The target is a putative RNase H-like HicB family nuclease.

Target sequence: MREYLVIFERAADGGWGAYAPDLPGLGVVGDTREEADTLIREGIALHIAGLHEDGLPIPEPVTTAERIAIAA

Starting nanobody: QVQLQESGGGLVQAGGSLRLSCTTSGFNSNRYFLSWFRQAPGEEREFVGAIDESIGFTDYADSVKGRFTISRDNAKNTFYLQMNSLKTEDTAVYYCAASQIFNRPSDGLYDYKYWGQGTQVTVSS

Co-folded model of the target and the binder:
Amino acid sequence: MREYLVIFERAADGGWGAYAPDLPGLGVVGDTREEADTLIREGIALHIAGLHEDGLPIPEPVTTAERIAIAA
Amino acid sequence: QVQLQESGGGLVQAGGSLRLSCTTSGFNSNRYFLSWFRQAPGEEREFVGAIDESIGFTDYADSVKGRFTISRDNAKNTFYLQMNSLKTEDTAVYYCAASQIFNRPSDGLYDYKYWGQGTQVTVSS
């Protein structure tokens, strides 16, 4: 079981993008955060299936993220 | 209903330039990766390039980098493929495509939701 970090980004026009740093060549765009979440889940599955079909190695999930509190 | 229509294909000599257009309509939102693909006779469909300006995304196949450029005119609901320094190997039917998912795990197959009908580009030596 692999777990990939997903990054969600608010676009300048109010929509949302998402991608996984450890799965290059995959990205999604949607109108809402919830739509982007649904799309990236589908996208990861498609990406992994494409790598398998082409006989390519599945990248290991090595990226983590952390929120750091800063005193104002 | 989302619709895509290519135009601007034709015959051009090697070393020349050509600009293809893709007119878009029926989008419920403007959230799509806009892409060009091509297919030569007897070959698999090949990715050419994609953009999404809302997140600053671009990607091009190695075979066309530095020669082809994708751009968009939102006022005209049109995006373009500018092809420079054309080679006979660029001969193909060119398709525009759109998807909310960009997925390029390799140079292999892609599953885009919306496709145009194609326009023929022929590069003569």
């Amino acid at each position: 079981m692999r777990e990939y970090l997903v990054i969600f980004e608010r676009a300048a026009d109010g929509g949302w993008g998402a991608y996984a740093p450890d799965l290059p060549g995959l990205g999604v765009v949607g109108d809402t955060r919830e739509e982007a979440d649904t799309l990236i889940r589908e996208g990861i599955a498609l990406h992994i299936a494409g790598l398998h079909e082409d006989g390519l190695p599945i990248p290991e999930p090595v990226t983590t993220a952390e929120r750091i509190a800063i005193a104002a | 209903q989302v619709q895509l229509q290519e135009s601007g294909g034709g015959l051009v000599q090697a070393g020349g330039s050509l600009r293809l257009s893709c007119t878009t309509s029926g989008f419920n939102s403007n959230r799509y990766f806009l892409s060009w693909f091509r297919q030569a006779p007897g070959e698999e469909r090949e990715f050419v390039g994609a953009i999404d300006e809302s997140i600053g995304f671009t990607d091009y196949a190695d075979s066309v980098k530095g020669r082809f450029t994708i751009s968009r005119d939102n006022a005209k609901n049109t995006f373009y493929l500018q092809m420079n320094s054309l080679k006979t190997e660029d001969t193909a039917v060119y398709y525009c495509a759109a998807s909310q998912i960009f997925n390029r795990p390799s140079d292999g197959l892609y599953d885009y939701k919306y496709w145009g009908q194609g326009t023929q580009v022929t590069v003569s030596s």

All structures and binding effects described here come from computation, and none has been measured.

What does D107L, in the nanobody's CDR3 loop, do?

Result: Computed binding is about the same, and the starting sequence remains the working design. The aspartate has no consistent partner, while leucine rests against target D54 and makes a backbone hydrogen bond to it, with no evident benefit.

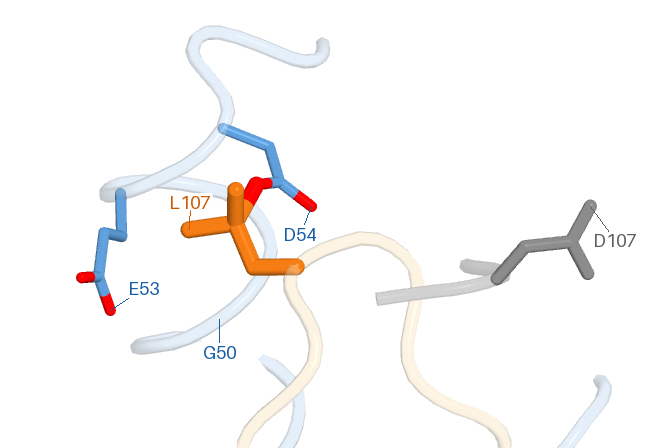
D107L near target G50, E53 and D54 (blue), with the old side chain (gray) overlaid on the pose of the new one (orange). Dashes in these pictures mark polar contacts in a single prediction; only those that persist from model to model count as bonds in the text.

How does F33M fare in CDR1?

Result: By the model, this mutant is far less likely to bind. F33 lies across target G27, V28 and V29, and with methionine the nanobody cannot be reliably placed. A flat ring probably covers this strand better than a flexible chain.

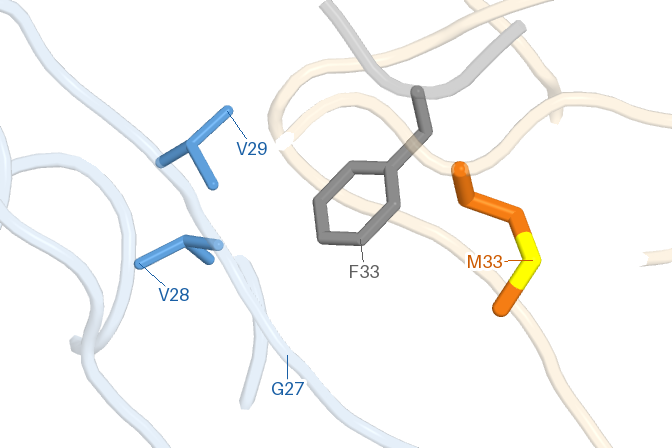
F33M beside target G27, V28 and V29.

What about F102M, in CDR3?

Result: Computed binding goes down, so F102 stays. The main-chain hydrogen bond with target G27 survives, but methionine loses the ring's contact with target G25.

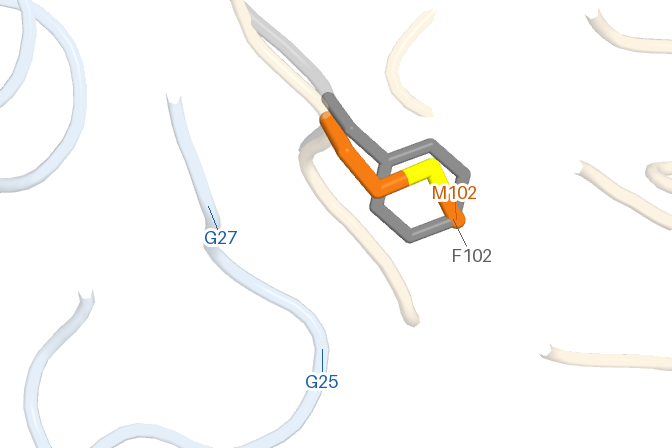
F102M with target G25 and G27.

What happens when R31N in CDR1 is paired with D52S in CDR2?

Result: The modelled interface improves, and this mutant becomes the working design. N31 still touches target G30 and hydrogen-bonds to target D31, but gives up arginine's salt bridges to target D13 and D31. Position 52 only grazes target V29, before and after. The contacts do not explain the gain, and this mutant alone cannot assign it to either mutation.

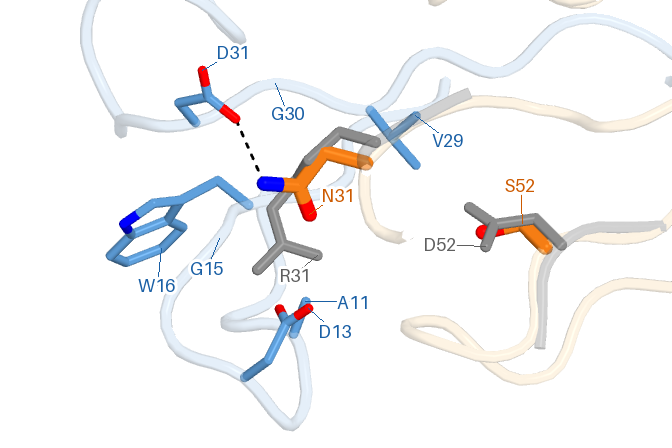
R31N and D52S around target D13, V29, G30 and D31.

How do F33Q and the CDR3 mutation Q100V behave together?

Result: Computed binding falls steeply, and neither is kept. In the working design, F33 covers target G27 to V29, while Q100 pairs with the backbone of target V29, hydrogen-bonds to target E35 and touches target L39. The mutant has no trustworthy placement. Losing the ring may be enough, as F33M suggests, so the effect of Q100V is unknown.

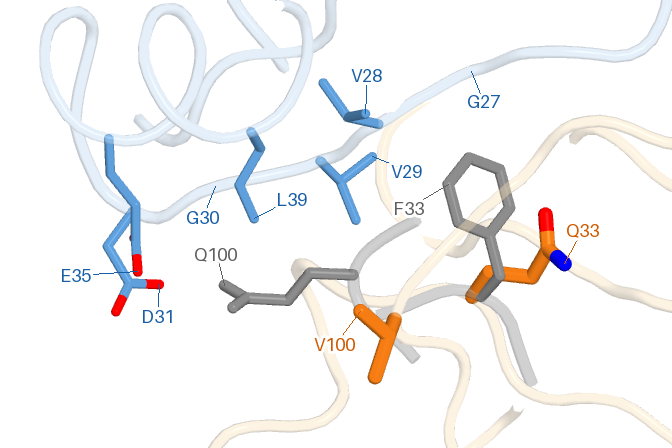
F33Q and Q100V overlaid on the earlier pose, near target G27 to D31, E35 and L39.

What if N31R returns arginine to CDR1?

Result: The mutant is more likely to bind, by the model, and is carried forward. R31 forms salt bridges with target D13 and D31, hydrogen-bonds to the backbone of that D13 and lies against target G15 and G30. Its long, positive side chain seems well suited to spanning the acidic pair. Binder S54 also gains a hydrogen bond to target D13, while binder I55 leaves target V29.

Only D52S now separates the working design from the start, so it accounts for the net gain. It may help by removing a negative charge near an acidic surface.

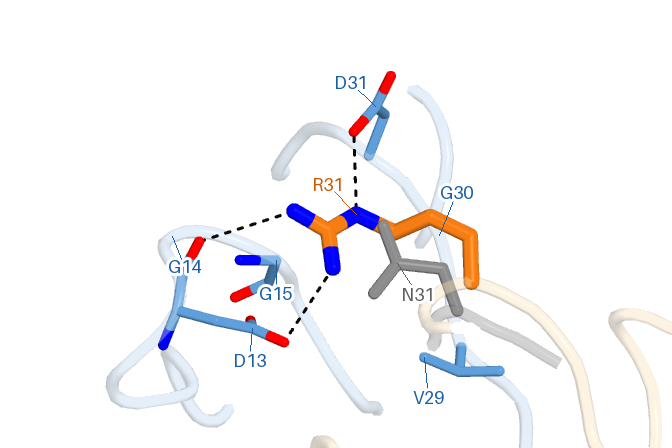
N31R among target D13, G15, G30 and D31.

Does S54G, in CDR2, change the picture?

Result: The modelled interface deteriorates, and S54 is retained. Glycine has no hydroxyl to offer target D13, and binder R31 loses its bond to that residue's backbone too, although binder I55 regains target V29. The serine may help organize a small polar network.

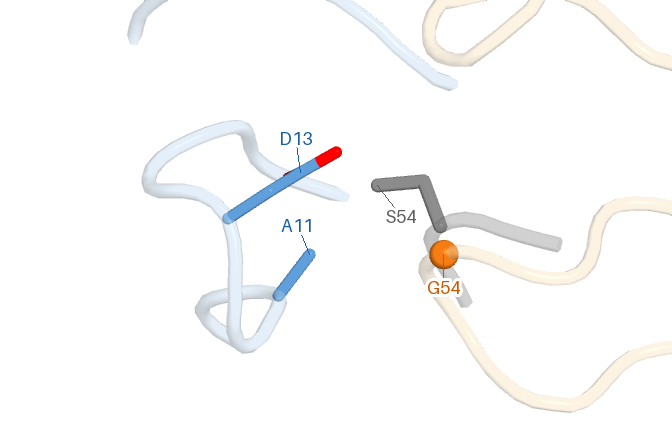
S54G next to target A11 and D13.

What comes of P105T in CDR3?

Result: Computed binding goes up, and T105 joins the working design. Proline touches the target's helix in the starting model but has no stable contact by this stage. Threonine settles against target G50 and L51. Nearby, binder R104 gains contact with target G25 and binder S106 adds a backbone hydrogen bond to target D54, though binder D107 approaches the similarly charged target E53. Releasing proline's backbone constraint may let the loop fit more closely.

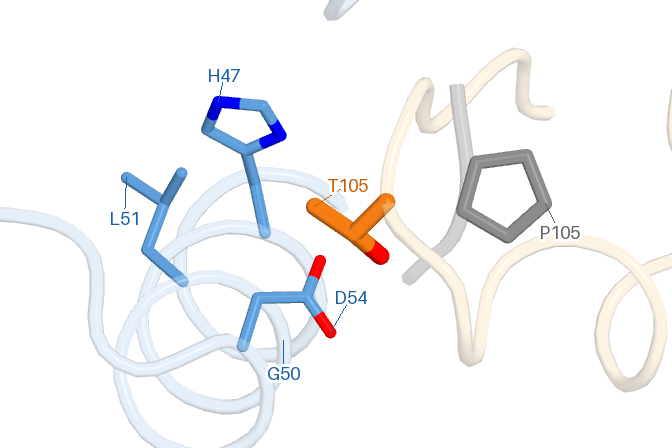
P105T facing target H47, G50, L51 and D54.

How does CDR3 respond to N103T with T105G?

Result: The model rates this pair less likely to bind, and it is set aside. T103 keeps asparagine's hydrogen bond to target H47 but not its packing there. G105 lets go of target G50 and L51, and binder R104 no longer rests on target G25. New contacts, binder I55 with target V29 and binder Y110 with target G50, apparently do not compensate. Either mutation could be responsible.

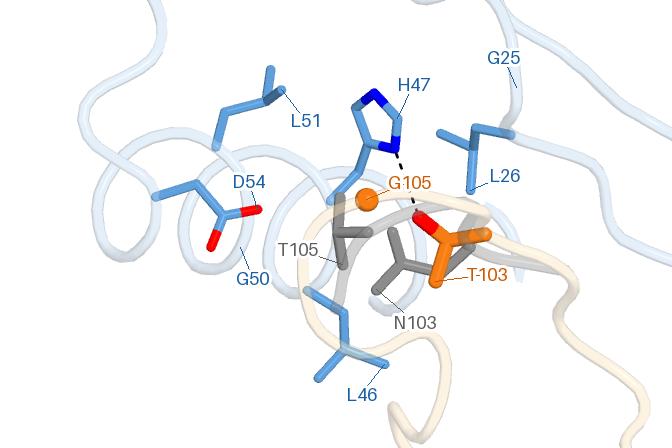
N103T and T105G with target L46, H47, G50 and L51.

What does adding a hydroxyl through F102Y do?

Result: The modelled interface holds about level, so F102 remains. Tyrosine preserves the contact with target G25 and the backbone bond with target G27, and also leans on the latter. Either ring seems able to cover these glycines, whose lack of side chains leaves the backbone accessible.

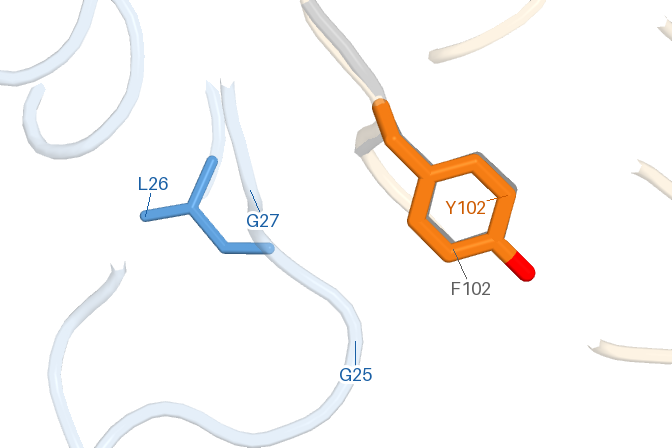
F102Y alongside target G25, L26 and G27.

And N103S?

Result: Computed binding hardly moves, and the working design keeps N103. Serine also hydrogen-bonds to target H47, with its packing shifted from there to target L46, while binder I101 loses contact with target E42. A smaller polar residue appears sufficient here.

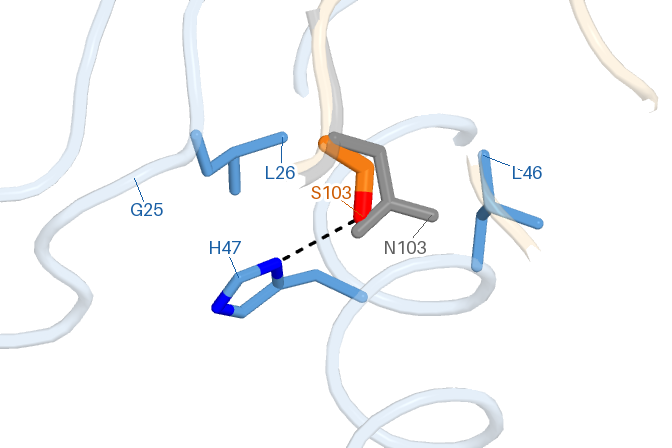
N103S near target L46 and H47.

Where does F102N lead?

Result: The modelled interface deteriorates sharply, and the mutation is dropped. The backbone bond with target G27 persists, but the small amide leaves target G25 uncovered. Farther away, hydrogen bonds from binder S54 to target D13 and from binder R31 to its backbone disappear. Binder I101 loses target G43, while binder I55 picks up target G17 and V29. Position 102 seems to prefer a ring, with methionine a partial substitute and asparagine a poor one.

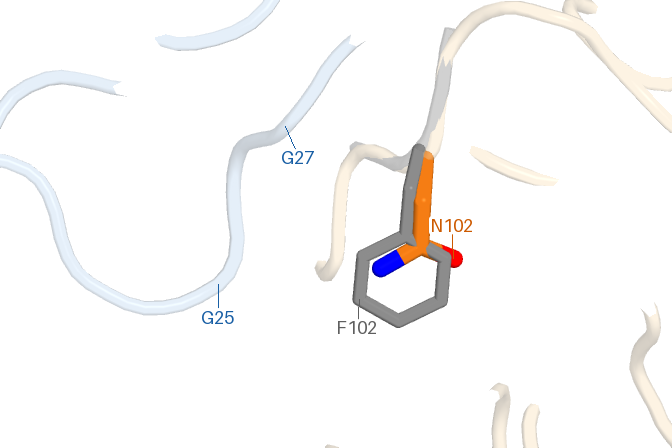
F102N beside target G25 and G27.

What is the effect of R31G together with D111Y in CDR3?

Result: This mutant is much less likely to bind, by the model, and is not adopted. G31 merely brushes target V29, and the salt bridges to target D13 and D31 vanish. Hydrogen bonds from binder S54 to target D13 and from binder Q100 to the backbone of target V29 go too. Y111 sits against target L46, which aspartate scarcely reaches, and binder I55 regains target V29. Losing arginine is the likelier cause, though neither mutation is tested alone.

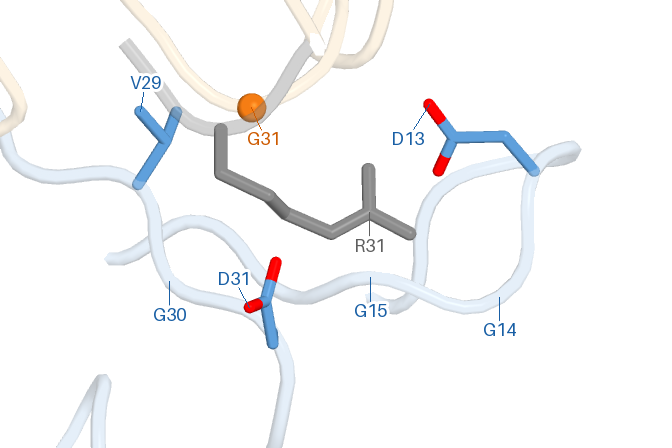
R31G with target D13, V29, G30 and D31.

Does lengthening an acidic side chain with D107E matter?

Result: Computed binding is essentially unchanged, so D107 stays. Glutamate reaches target G50 and E53, but its negative charge still sits close to that of E53. As with leucine, extra contact from this position brings no clear advantage.

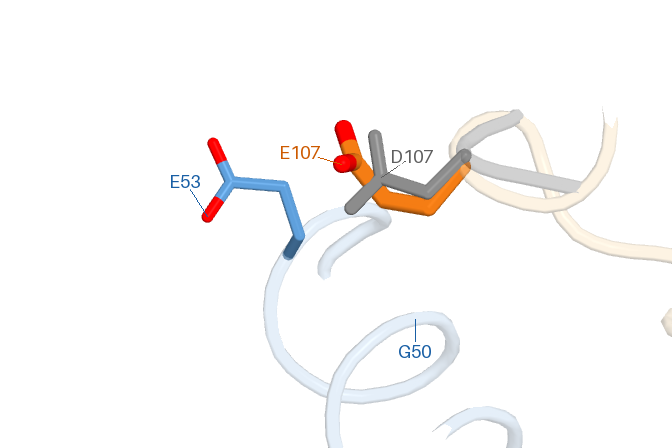
D107E next to target G50 and E53.

How does N103F turn out?

Result: Computed binding drops a long way, and N103 is kept. The ring lies against target L26 and L46, and binder I55 touches target V29 again, but the hydrogen bond to target H47 is gone. Asparagine, serine and threonine all make that bond, so its loss, the added bulk or both may be to blame.

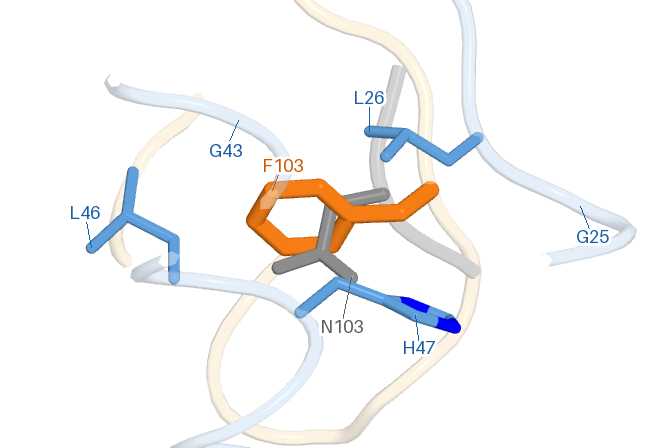
N103F among target L26, L46 and H47.

What does a positive charge from N30K do in CDR1?

Result: By the model, the mutant is about as likely to bind, and the working design is unchanged. Both side chains only skim target D13 and V29, and lysine forms no salt bridge.

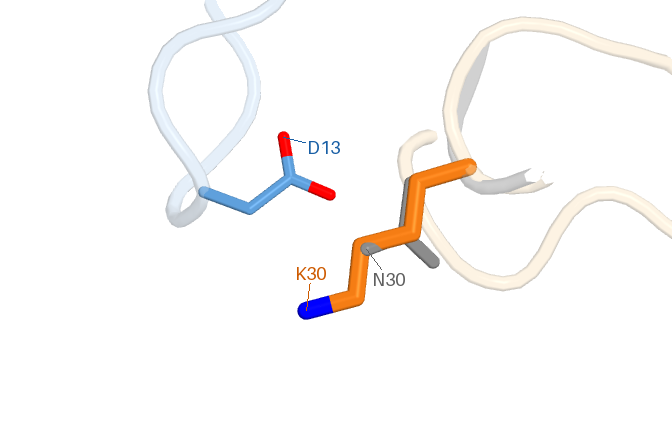
N30K near target D13.

The best design of the series carries D52S and P105T, and the model finds it far more likely to bind than the start, with a confidently predicted interface.

Final nanobody: QVQLQESGGGLVQAGGSLRLSCTTSGFNSNRYFLSWFRQAPGEEREFVGAISESIGFTDYADSVKGRFTISRDNAKNTFYLQMNSLKTEDTAVYYCAASQIFNRTSDGLYDYKYWGQGTQVTVSS

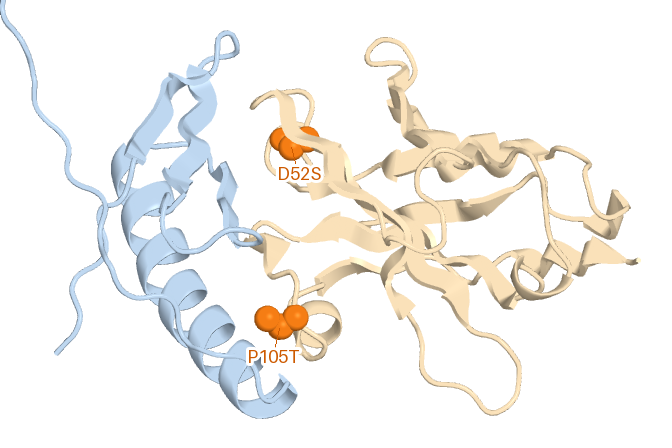
The final complex, with the target in pale blue, the nanobody in pale orange and the side chains from D52S and P105T as orange spheres.

For this target, the predictions favor a binder that follows the target's backbone from G25 to V29. Binder Q100, F102 and R104 supply main-chain hydrogen bonds there, while phenylalanine at 33 and phenylalanine or tyrosine at 102 cover the surface. Binder I101, never varied, provides hydrophobic contact between the target's strand and helix.

Around the target's acidic D13 and D31, the model prefers arginine at binder position 31, a hydrogen-bonding serine at 54, and serine over aspartate at 52. Along the helix, it favors a small polar residue at 103 for target H47 and threonine over proline at 105 for target G50 and L51, with binder S106 bonding to target D54.

The changes to avoid, by these predictions, are removing the rings at binder positions 33 and 102, putting a bulky hydrophobe at 103, and trimming contacting side chains to glycine. The substitutions tried at 30 and 107 make little computed difference, even when they add contacts.